Reading a nanobody interface on a DUF2147 domain protein, one mutant at a time

The target is a DUF2147 domain-containing protein from Sphingomonadales, and the sequence below may be only one domain of it. The binder is a nanobody. The structures are all models, and whether a mutation raised, lowered or preserved binding was also judged by computation, not at the bench. Numbering simply runs along each chain and is not an antibody scheme.

Target sequence: MKRISMAAACALACMGVSQTARAQSGVLGRWLTDDGAGVVKIESCGRTLCGKLVSVRDPKAPDRDINNPDPDKRQRPLVGISILTGLVRDDDGWGDGRVYDPKAGRSYRASISLAEDGRLDVTGCVLFLCRTKHWTRLEEKSG

Starting nanobody: QVQLQESGGGLVQPGGSLRLSCAASGTFSYDSELGWYRQAPGKERELVASIYGDGISYYAESVEGRFTISRDNVKNTLYLQMNSLKPEDTAMYYCRDITRNSWGQGTQVTVSS

The two are predicted to dock like this:
Amino acid sequence: MKRISMAAACALACMGVSQTARAQSGVLGRWLTDDGAGVVKIESCGRTLCGKLVSVRDPKAPDRDINNPDPDKRQRPLVGISILTGLVRDDDGWGDGRVYDPKAGRSYRASISLAEDGRLDVTGCVLFLCRTKHWTRLEEKSG
Amino acid sequence: QVQLQESGGGLVQPGGSLRLSCAASGTFSYDSELGWYRQAPGKERELVASIYGDGISYYAESVEGRFTISRDNVKNTLYLQMNSLKPEDTAMYYCRDITRNSWGQGTQVTVSS
């Protein structure tokens, strides 16, 4: 198969390479969390992906990371904190990372992948107990 | 520290239109999410629509298709065009720089026959 004739074989090889590239670029960008309270921007961080909280839409949310288990971090603004860190590529998405929940003040082992409907599946695990949440991409609407 | 001031509210009949404006005393950050919230009597304040400097926007399901948010990054002004107004849209409307957590004082919109 890899006699990749650039023009003719491009359809198959490009599809394979394009699907992998689309999956990688498909998780980047701004995502609305499942409860609608915040916006996380996912970007490349070296060989991993990371995600930062860039907006807190819930008017009742504190403006600082008050539930953080580290007392020295409790005065930091919520906007700008790391929500997703250390995600590495795997077969169907990105895994072996961490997700921080500032409401609970807890971090979980994390993986993410694109769902067929275009939402982002964000899975957090403690030991063998896992829960998946679904984030929605923020994209421009015609105005 | 930006000060926000809403205008354009008022009394309007069902099916009518209003355009809200929010003027800032300084410059909105291009990276800020800006938004309109509303609070009806006895209800909690809710996000109606929001927009970033690059035009990416969000609408609550109850207003999608009827309301249009826009921002003028040169004039540092946020707008909400409200069409096909319903009595359920009656509320105090607030401008917010969501990223910086700054609020305006609000403008009343009343939809009544």
């Amino acid at each position: 198969m890899k006699r990749i004739s650039m023009a003719a074989a491009c359809a198959l090889a490009c599809m394979g390479v394009s699907q992998t590239a689309r999956a990688q670029s498909g998780v980047l960008g701004r995502w609305l969390t499942d409860d609608g309270a915040g916006v996380v921007k996912i970007e490349s961080c070296g060989r991993t992906l990371c995600g930062k909280l860039v907006s807190v839409r819930d008017p009742k949310a504190p403006d600082r990371d008050i539930n953080n288990p580290d007392p020295d971090k409790r005065q930091r603004p919520l906007v700008g904190i790391s929500i997703l860190t250390g995600l590495v590529r795997d077969d169907d998405g990105w895994g072996d990372g961490r997700v921080y929940d500032p409401k609970a003040g807890r971090s979980y082992r994390a993986s993410i992948s694109l769902a067929e409907d275009g939402r982002l599946d964000v899975t957090g695990c403690v030991l063998f107990l896992c829960r998946t949440k679904h984030w929605t991409r923020l994209e421009e609407k015609s105005g | 520290q930006v000060q926000l001031q809403e205008s354009g509210g008022g009394l309007v009949q069902p099916g009518g239109s209003l355009r809200l404006s929010c003027a800032a005393s300084g410059t909105f950050s291009y990276d800020s999410e800006l938004g309109w919230y509303r609070q009806a009597p006895g209800k909690e304040r809710e996000l109606v629509a929001s927009i970033y400097g690059d035009g990416i926007s969000y609408y609550a399901e109850s207003v999608e298709g009827r309301f249009t948010i826009s921002r003028d990054n040169v004039k540092n002004t946020l707008y909400l065009q409200m069409n096909s107004l319903k009595p359920e849209d009656t509320a105090m409307y607030y401008c917010r720089d969501i990223t910086r957590n700054s609020w305006g004082q609000g403008t009343q919109v009343t939809v009544s026959s």

The site combines a strand surface (Arg30, Val39, Val54, Ser55 and Val56) with loops holding Arg57, Asp58, Pro59, Lys60, Asp63 and Val79, plus the stretch from Leu138 to Lys141. It is rich in charge, with greasy patches between.

In the starting model, the binder's Glu33 formed a salt bridge with target Arg57 and a hydrogen bond to Ser55. Three more acids paired with bases: Asp54 with Arg30, Glu44 with Lys60, and Glu64 with Lys141. Binder Leu47, Tyr58 and Ile98 packed against Arg57, Ser50 hydrogen-bonded to it, and Tyr37 and Arg96 each hydrogen-bonded to its backbone. Tyr52 lay against Arg30, Ile56 against Leu138, Glu139 and Glu140, and Tyr37 and Trp103 against Pro59. This design was the first incumbent.

1. The first mutant carried serine 57 to tryptophan in CDR2 and asparagine 101 to lysine in CDR3. Applied to the incumbent, the pair was predicted to disfavor binding strongly, so the incumbent stayed. Ser57 had only grazed target Glu139, Glu140 and Lys141, and Asn101 had only grazed Asp63. The mutant's modelled placement was too uncertain to read new contacts. Lysine near an aspartate looks reasonable on charge, so the bulk of tryptophan is the likelier problem, though the two mutations were not separated.

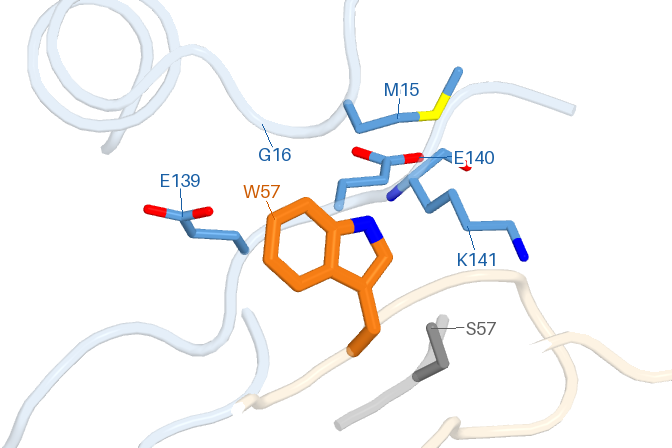
Close-up of serine 57 to tryptophan, old side chain gray and new one orange, with target Met15, Gly16, Glu139, Glu140 and Lys141 in blue. Here and below, any dashes link polar atoms that lie close in one sampled model; some don't hold up in repeat predictions, and the text doesn't count them.

2. Next came isoleucine 56 to valine, arginine 96 to glutamate and asparagine 101 to isoleucine. Predicted affinity for the target was sharply reduced, and the incumbent was kept. Ile56 had packed on Leu138, Glu139 and Glu140, while Arg96 had hydrogen-bonded to the backbone of Arg57. No trustworthy set of replacement contacts emerged. Valine is a mild change, whereas glutamate reverses the charge at 96, so that swap may have contributed more. The trio cannot prove it.

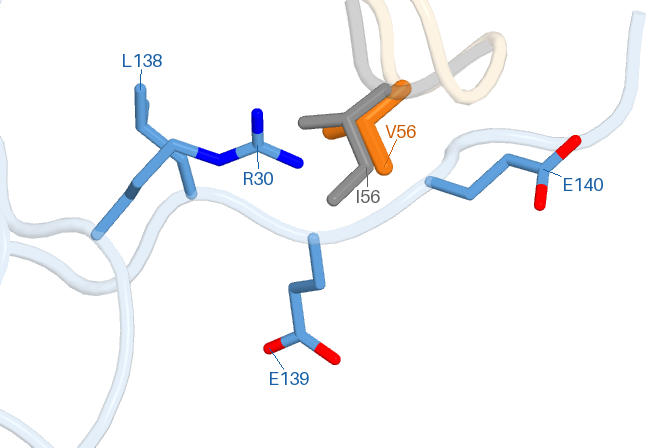
Close-up of isoleucine 56 to valine, laid onto the earlier design's pose, with target Arg30, Leu138, Glu139 and Glu140.

3. This mutant paired tyrosine 30 to aspartate in CDR1 with serine 57 to threonine in CDR2. Predicted engagement of the target persisted essentially unchanged, and the incumbent was retained. Residue 30 made no lasting contact with the target before or after, which probably explains why even a new charge was tolerated there. Thr57 lightly touched Lys141 but no longer reached Glu139 or Glu140. Elsewhere, binder Glu44 gained packing on Lys60 and Tyr52 gained packing on Leu138, without a net predicted benefit.

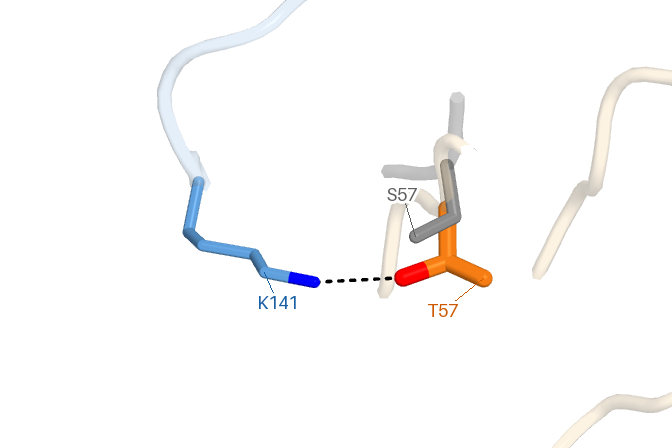
Close-up of serine 57 to threonine, with target Lys141.

4. Here isoleucine 56 became glutamine, arginine 96 became tyrosine and isoleucine 98 became leucine. The mutant was expected to fall far short of the incumbent in binding the target, and was dropped. It put a polar amide where Ile56 had packed on Leu138, Glu139 and Glu140, and removed the arginine that had bonded to Arg57's backbone. Ile98 had packed on Arg57. The model did not settle on a reliable arrangement; lost hydrophobic packing at 56 is one plausible reason among three entangled mutations.

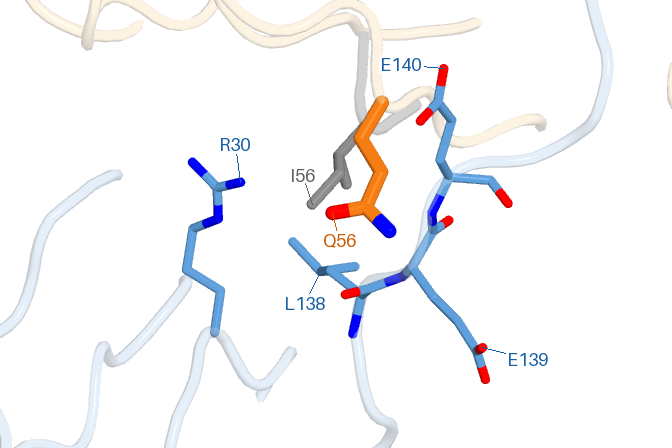
Close-up of isoleucine 56 to glutamine, laid onto the earlier design's pose, with target Arg30, Leu138, Glu139 and Glu140.

5. Glycine 55 to leucine was combined with tyrosine 58 to phenylalanine, both in CDR2. Applied to the incumbent, they were predicted to disfavor binding, a plain loss but not a collapse, and neither was carried forward. Leu55 gained packing on Glu139 and Glu140, where Gly55 had merely brushed Glu140. Tyr52 picked up Val54 and Leu138, and the backbone of Ser57 hydrogen-bonded to Arg57. Against that, Phe58 kept only a light touch on Arg57, Ile56 lost Leu138 and Glu139, and Asp54 lost its salt bridge with Arg30. Losing that charge pair probably outweighed the added greasy contact.

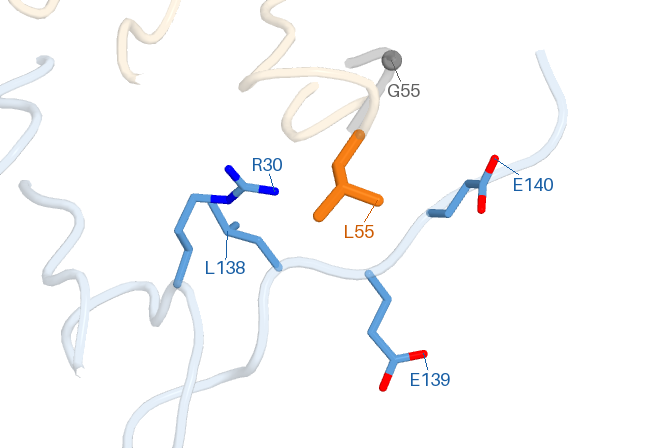
Close-up of glycine 55 to leucine, with target Arg30, Leu138, Glu139 and Glu140.

6. This one changed serine 50 to glutamate, tyrosine 52 to glutamine and glycine 55 to leucine. Predicted affinity was greatly reduced, and the incumbent remained in place. Ser50 had hydrogen-bonded to Arg57, Tyr52 had packed on Arg30, and Gly55 had lightly touched Glu140. None of the new contacts could be assigned with confidence. Glutamate might have suited Arg57 by charge, but glutamine gave up the aromatic ring beside Arg30. That loss may have hurt, though its share is unknown.

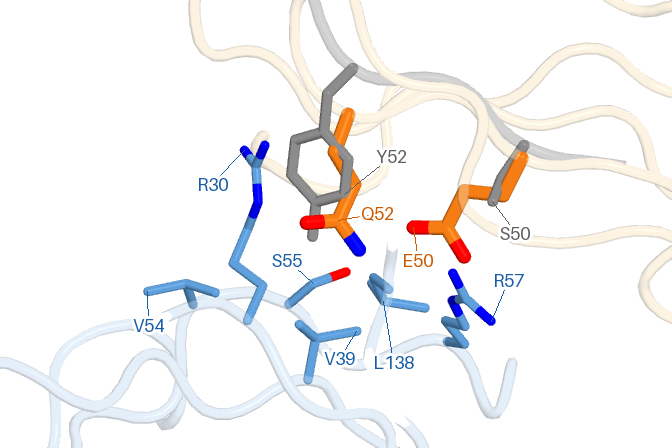
Close-up of tyrosine 52 to glutamine and serine 50 to glutamate, laid onto the earlier design's pose, with target Arg30, Val39, Val54, Ser55, Arg57 and Leu138.

7. Isoleucine 56 to tyrosine and isoleucine 98 to phenylalanine replaced two aliphatic side chains with aromatic ones. Predicted engagement of the target waned severely, so the incumbent was unchanged. Ile56 had covered Leu138, Glu139 and Glu140, and Ile98 had lain against Arg57. The mutant's position on the target was unclear, which leaves its contacts unknown. Larger rings may not have fitted where compact side chains had, but the pair does not show which position mattered.

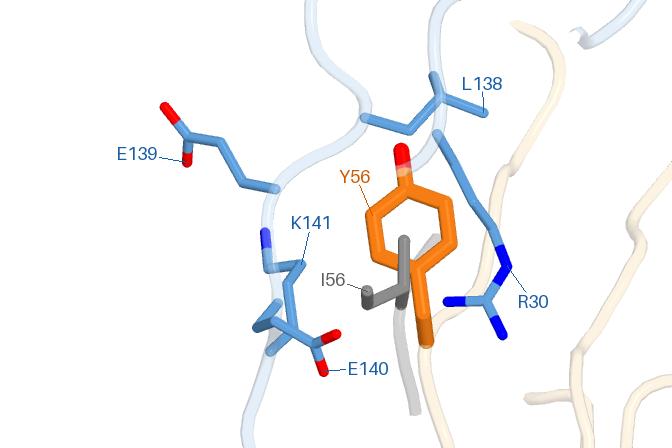
Close-up of isoleucine 56 to tyrosine, with target Arg30, Leu138, Glu139, Glu140 and Lys141.

8. Three CDR2 mutations came together: serine 50 to tyrosine, glycine 55 to valine and isoleucine 56 to phenylalanine. The mutant was expected to fall far short of the incumbent in binding the target, and was set aside. Ser50's hydrogen bond to Arg57, Gly55's slight touch on Glu140 and Ile56's packing on Leu138, Glu139 and Glu140 had no dependable counterparts in the new model. All three mutations added bulk to one loop, so crowding is a fair suspicion, not a demonstrated cause.

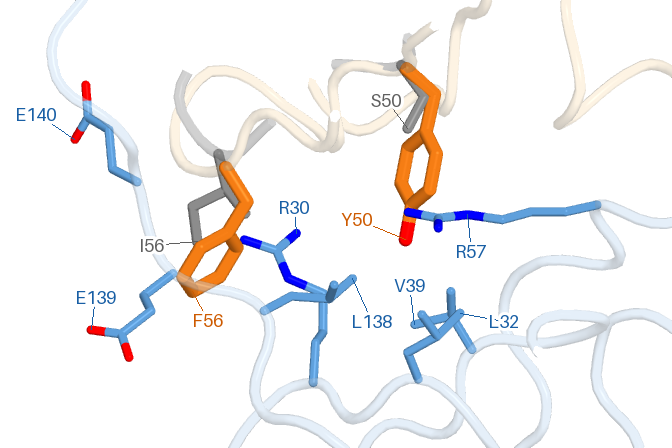
Close-up of isoleucine 56 to phenylalanine and serine 50 to tyrosine, laid onto the earlier design's pose, with target Arg30, Leu32, Val39, Arg57, Leu138, Glu139 and Glu140.

9. Isoleucine 56 to arginine and isoleucine 98 to glutamate put charge at both positions. Applied to the incumbent, they were predicted to disfavor binding heavily, and the incumbent held. On paper each new charge had an opposite partner nearby: Glu139 and Glu140 for Arg56, and Arg57 for Glu98. Yet the prediction offered no firm pose showing such pairs. Loss of the aliphatic packing at both sites probably cost more than the charges could return.

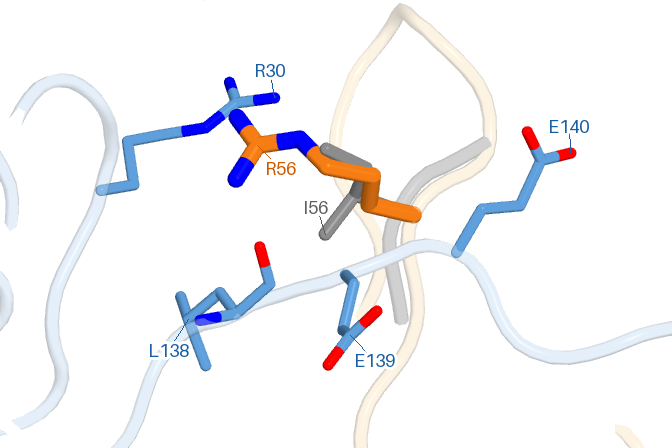
Close-up of isoleucine 56 to arginine, laid onto the earlier design's pose, with target Arg30, Leu138, Glu139 and Glu140.

10. This mutant combined isoleucine 56 to proline, serine 57 to alanine and threonine 99 to valine. Predicted affinity dropped greatly, and none of the mutations was kept. Ile56 had done the main packing, on Leu138, Glu139 and Glu140. Ser57 had grazed Glu139, Glu140 and Lys141, and Thr99 had grazed Val54 and Val79. What replaced those contacts could not be resolved. Proline's rigidity is a reasonable suspect, but alanine and valine also removed hydroxyls, and no mutant isolated the effects.

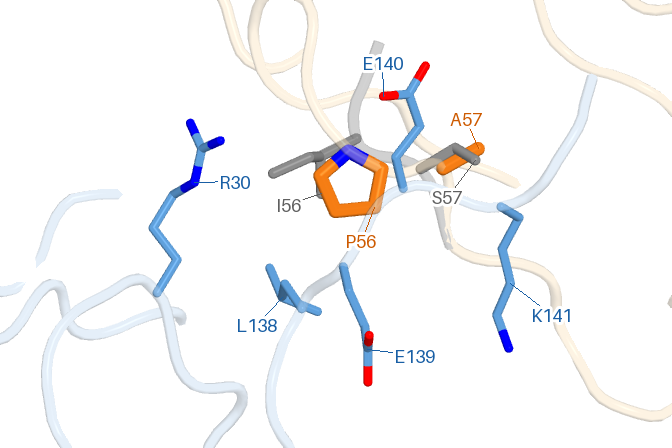
Close-up of isoleucine 56 to proline and serine 57 to alanine, laid onto the earlier design's pose, with target Arg30, Leu138, Glu139, Glu140 and Lys141.

11. Isoleucine 56 to leucine was tried with tyrosine 58 to proline. Predicted engagement of the target waned drastically, leaving the incumbent as it was. Ile56 had packed on Leu138, Glu139 and Glu140, and Tyr58 on Arg57. The new interface could not be read reliably. Leucine is close to isoleucine in size and character, whereas proline removes the aromatic ring facing Arg57, so proline 58 is the likelier culprit.

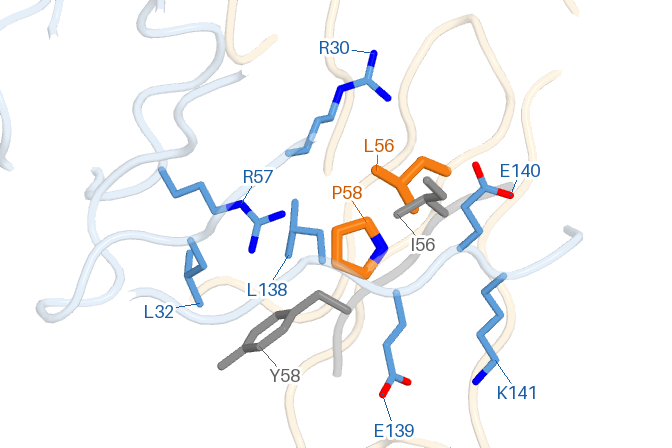
Close-up of isoleucine 56 to leucine and tyrosine 58 to proline, with target Arg30, Leu32, Arg57, Leu138, Glu139, Glu140 and Lys141.

12. Glycine 55 to alanine was joined by threonine 99 to phenylalanine. The mutant was expected to fall far short of the incumbent in binding the target, and did not replace it. Gly55 had only brushed Glu140, and Thr99 had only brushed Val54 and Val79. The contacts do not explain so large a loss, since no secure pose was predicted. Phenylalanine is the much bigger change in size, which makes it the stronger suspect.

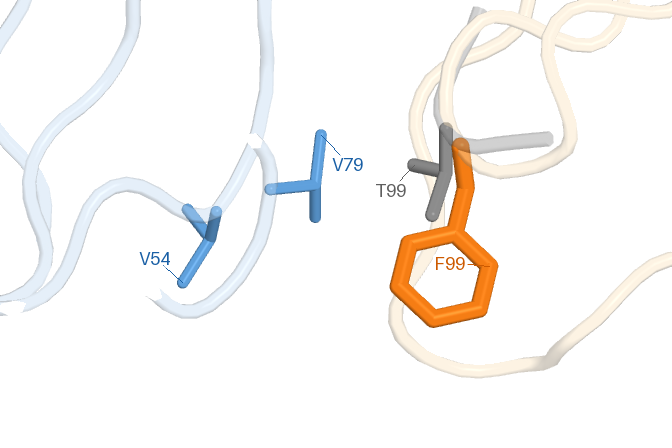
Close-up of threonine 99 to phenylalanine, with target Val54 and Val79.

13. Tyrosine 52 to phenylalanine and arginine 96 to tryptophan followed. Applied to the incumbent, they were predicted to disfavor binding, again plainly but not catastrophically, and the incumbent stayed. Phe52 kept Arg30 and added Val54. Trp96 packed on Arg57 and Pro59 in place of Arg96's hydrogen bond to the Arg57 backbone, and Tyr58 gained Leu138. However, Glu33 lost its packing on Arg57, and Ile56 lost Leu138 and Glu139. The new aromatic contacts apparently did not repay those losses.

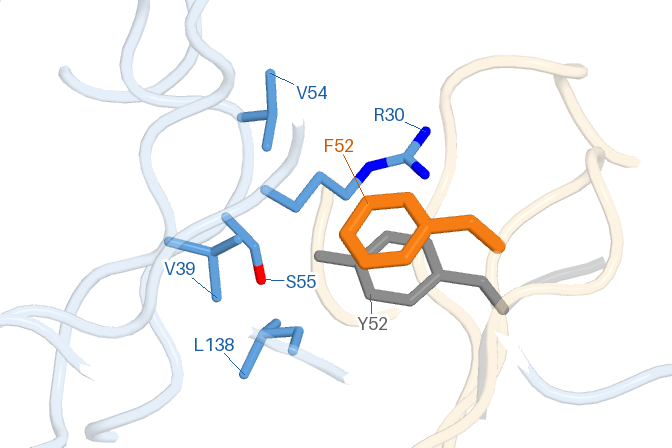
Close-up of tyrosine 52 to phenylalanine, with target Arg30, Val39, Val54, Ser55 and Leu138.

14. Isoleucine 56 to valine was paired with isoleucine 98 to leucine. Predicted affinity for the target improved plainly, and this mutant became the incumbent. Binder Val56 kept Leu138, Glu139 and Glu140 and added Arg30. Leu98 still packed on Arg57 and gained a backbone-to-backbone hydrogen bond with the target's own Val56. Tyr52 also reached Leu138, while Arg96 lost its bond to Arg57's backbone. The smaller valine may have settled better against the mixed surface, but the credit belongs to the pair.

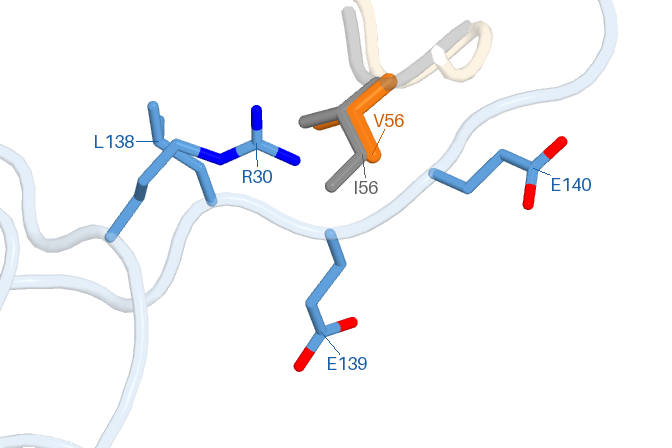
Close-up of isoleucine 56 to valine, with target Arg30, Leu138, Glu139 and Glu140.

15. On the new incumbent, serine 57 became proline, leucine 98 became phenylalanine and threonine 99 became aspartate. Predicted engagement of the target waned severely, and all three were discarded. Leu98 had packed on Arg57 and bonded through its backbone to target Val56; Thr99 had hydrogen-bonded to the backbone of Val54; Ser57 had only grazed Glu139 and Lys141. No convincing new contacts were modelled. A charged aspartate close to Val54 and Val79 is a poor match in polarity, but its contribution was not isolated.

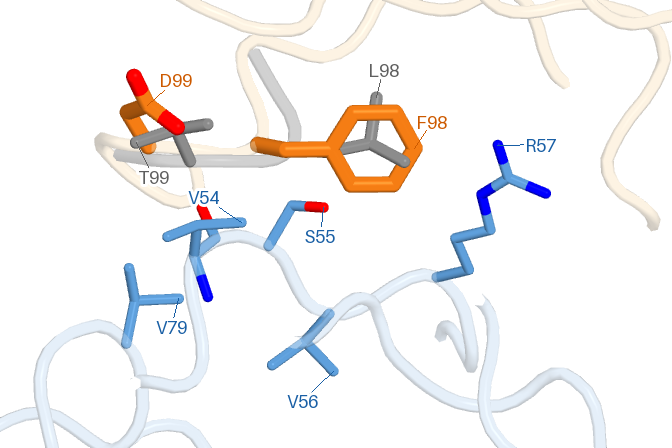
Close-up of leucine 98 to phenylalanine and threonine 99 to aspartate, laid onto the earlier design's pose, with target Val54, Ser55, Val56, Arg57 and Val79.

16. Tyrosine 52 to tryptophan was combined with serine 57 to threonine and leucine 98 to isoleucine, the last restoring the starting residue. The mutant was expected to surpass the incumbent in binding the target by a wide margin, and took its place. Tyr52 had packed on Arg30 and Leu138 and hydrogen-bonded to Ser55; Trp52 gave up that bond but packed on Arg30, Val39, Val54, Ser55 and Leu138. Ile98 kept Arg57 but lost the backbone bond to target Val56, while Arg96 regained its bond to Arg57's backbone. Thr57's light contacts were unchanged. Tryptophan's broader aromatic surface is the likeliest main source of the gain, though not a proven one.

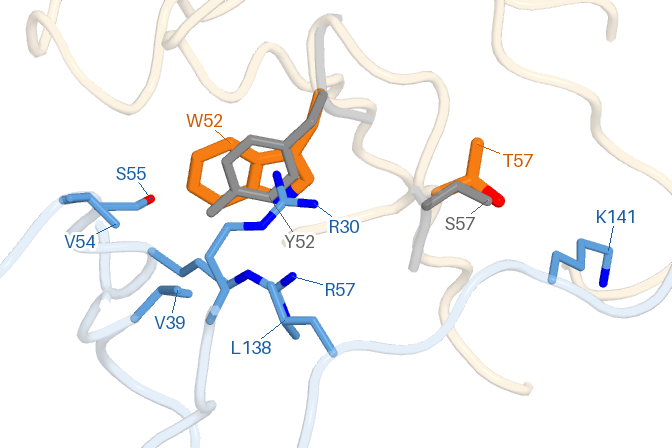
Close-up of tyrosine 52 to tryptophan and serine 57 to threonine, with target Arg30, Val39, Val54, Ser55, Arg57, Leu138 and Lys141.

That last mutant was the best overall, predicted to bind far better than the starting nanobody. It differs from the start by tryptophan 52, valine 56 and threonine 57.

Final nanobody: QVQLQESGGGLVQPGGSLRLSCAASGTFSYDSELGWYRQAPGKERELVASIWGDGVTYYAESVEGRFTISRDNVKNTLYLQMNSLKPEDTAMYYCRDITRNSWGQGTQVTVSS

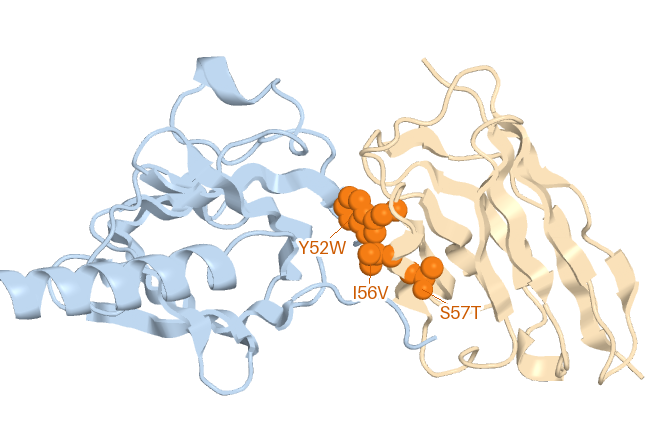
The whole final complex, target pale blue and binder pale orange, with the side chains that differ from the start shown as orange spheres.

What does this target want from a binder? The predictions favor a broad aromatic at 52, spanning Arg30, the valines and Leu138. Tryptophan was in the strongest mutant; phenylalanine and glutamine appeared only in losing combinations. At 56 they favor a compact aliphatic, with valine the best supported, although it also appeared in one failed trio. Polar, charged, aromatic and proline replacements there all came in poor mutants.

At 98, isoleucine or leucine against Arg57 is the safer choice; phenylalanine and glutamate never appeared in a successful mutant. Keep Arg96 for its bond to the Arg57 backbone, though one improvement occurred without that bond. Keep Thr99, which hydrogen-bonds to the Val54 backbone in the final model, and Tyr58, which packs on Arg57.

The acids at 33, 44 and 54 match Arg57, Lys60 and Arg30 in the final model, and were never mutated, so preserving them is an inference from charge. Ser50, Gly55 and Asn101 are also best left alone, since every mutant that changed them lost predicted binding, always alongside other mutations. Position 57 accepted threonine, but tryptophan, alanine and proline came only in failures. Position 30 looks tolerant, at least of aspartate. Above all, avoid bulk or charge where a small or aliphatic side chain already fits, even when a nearby opposite charge makes the swap look attractive.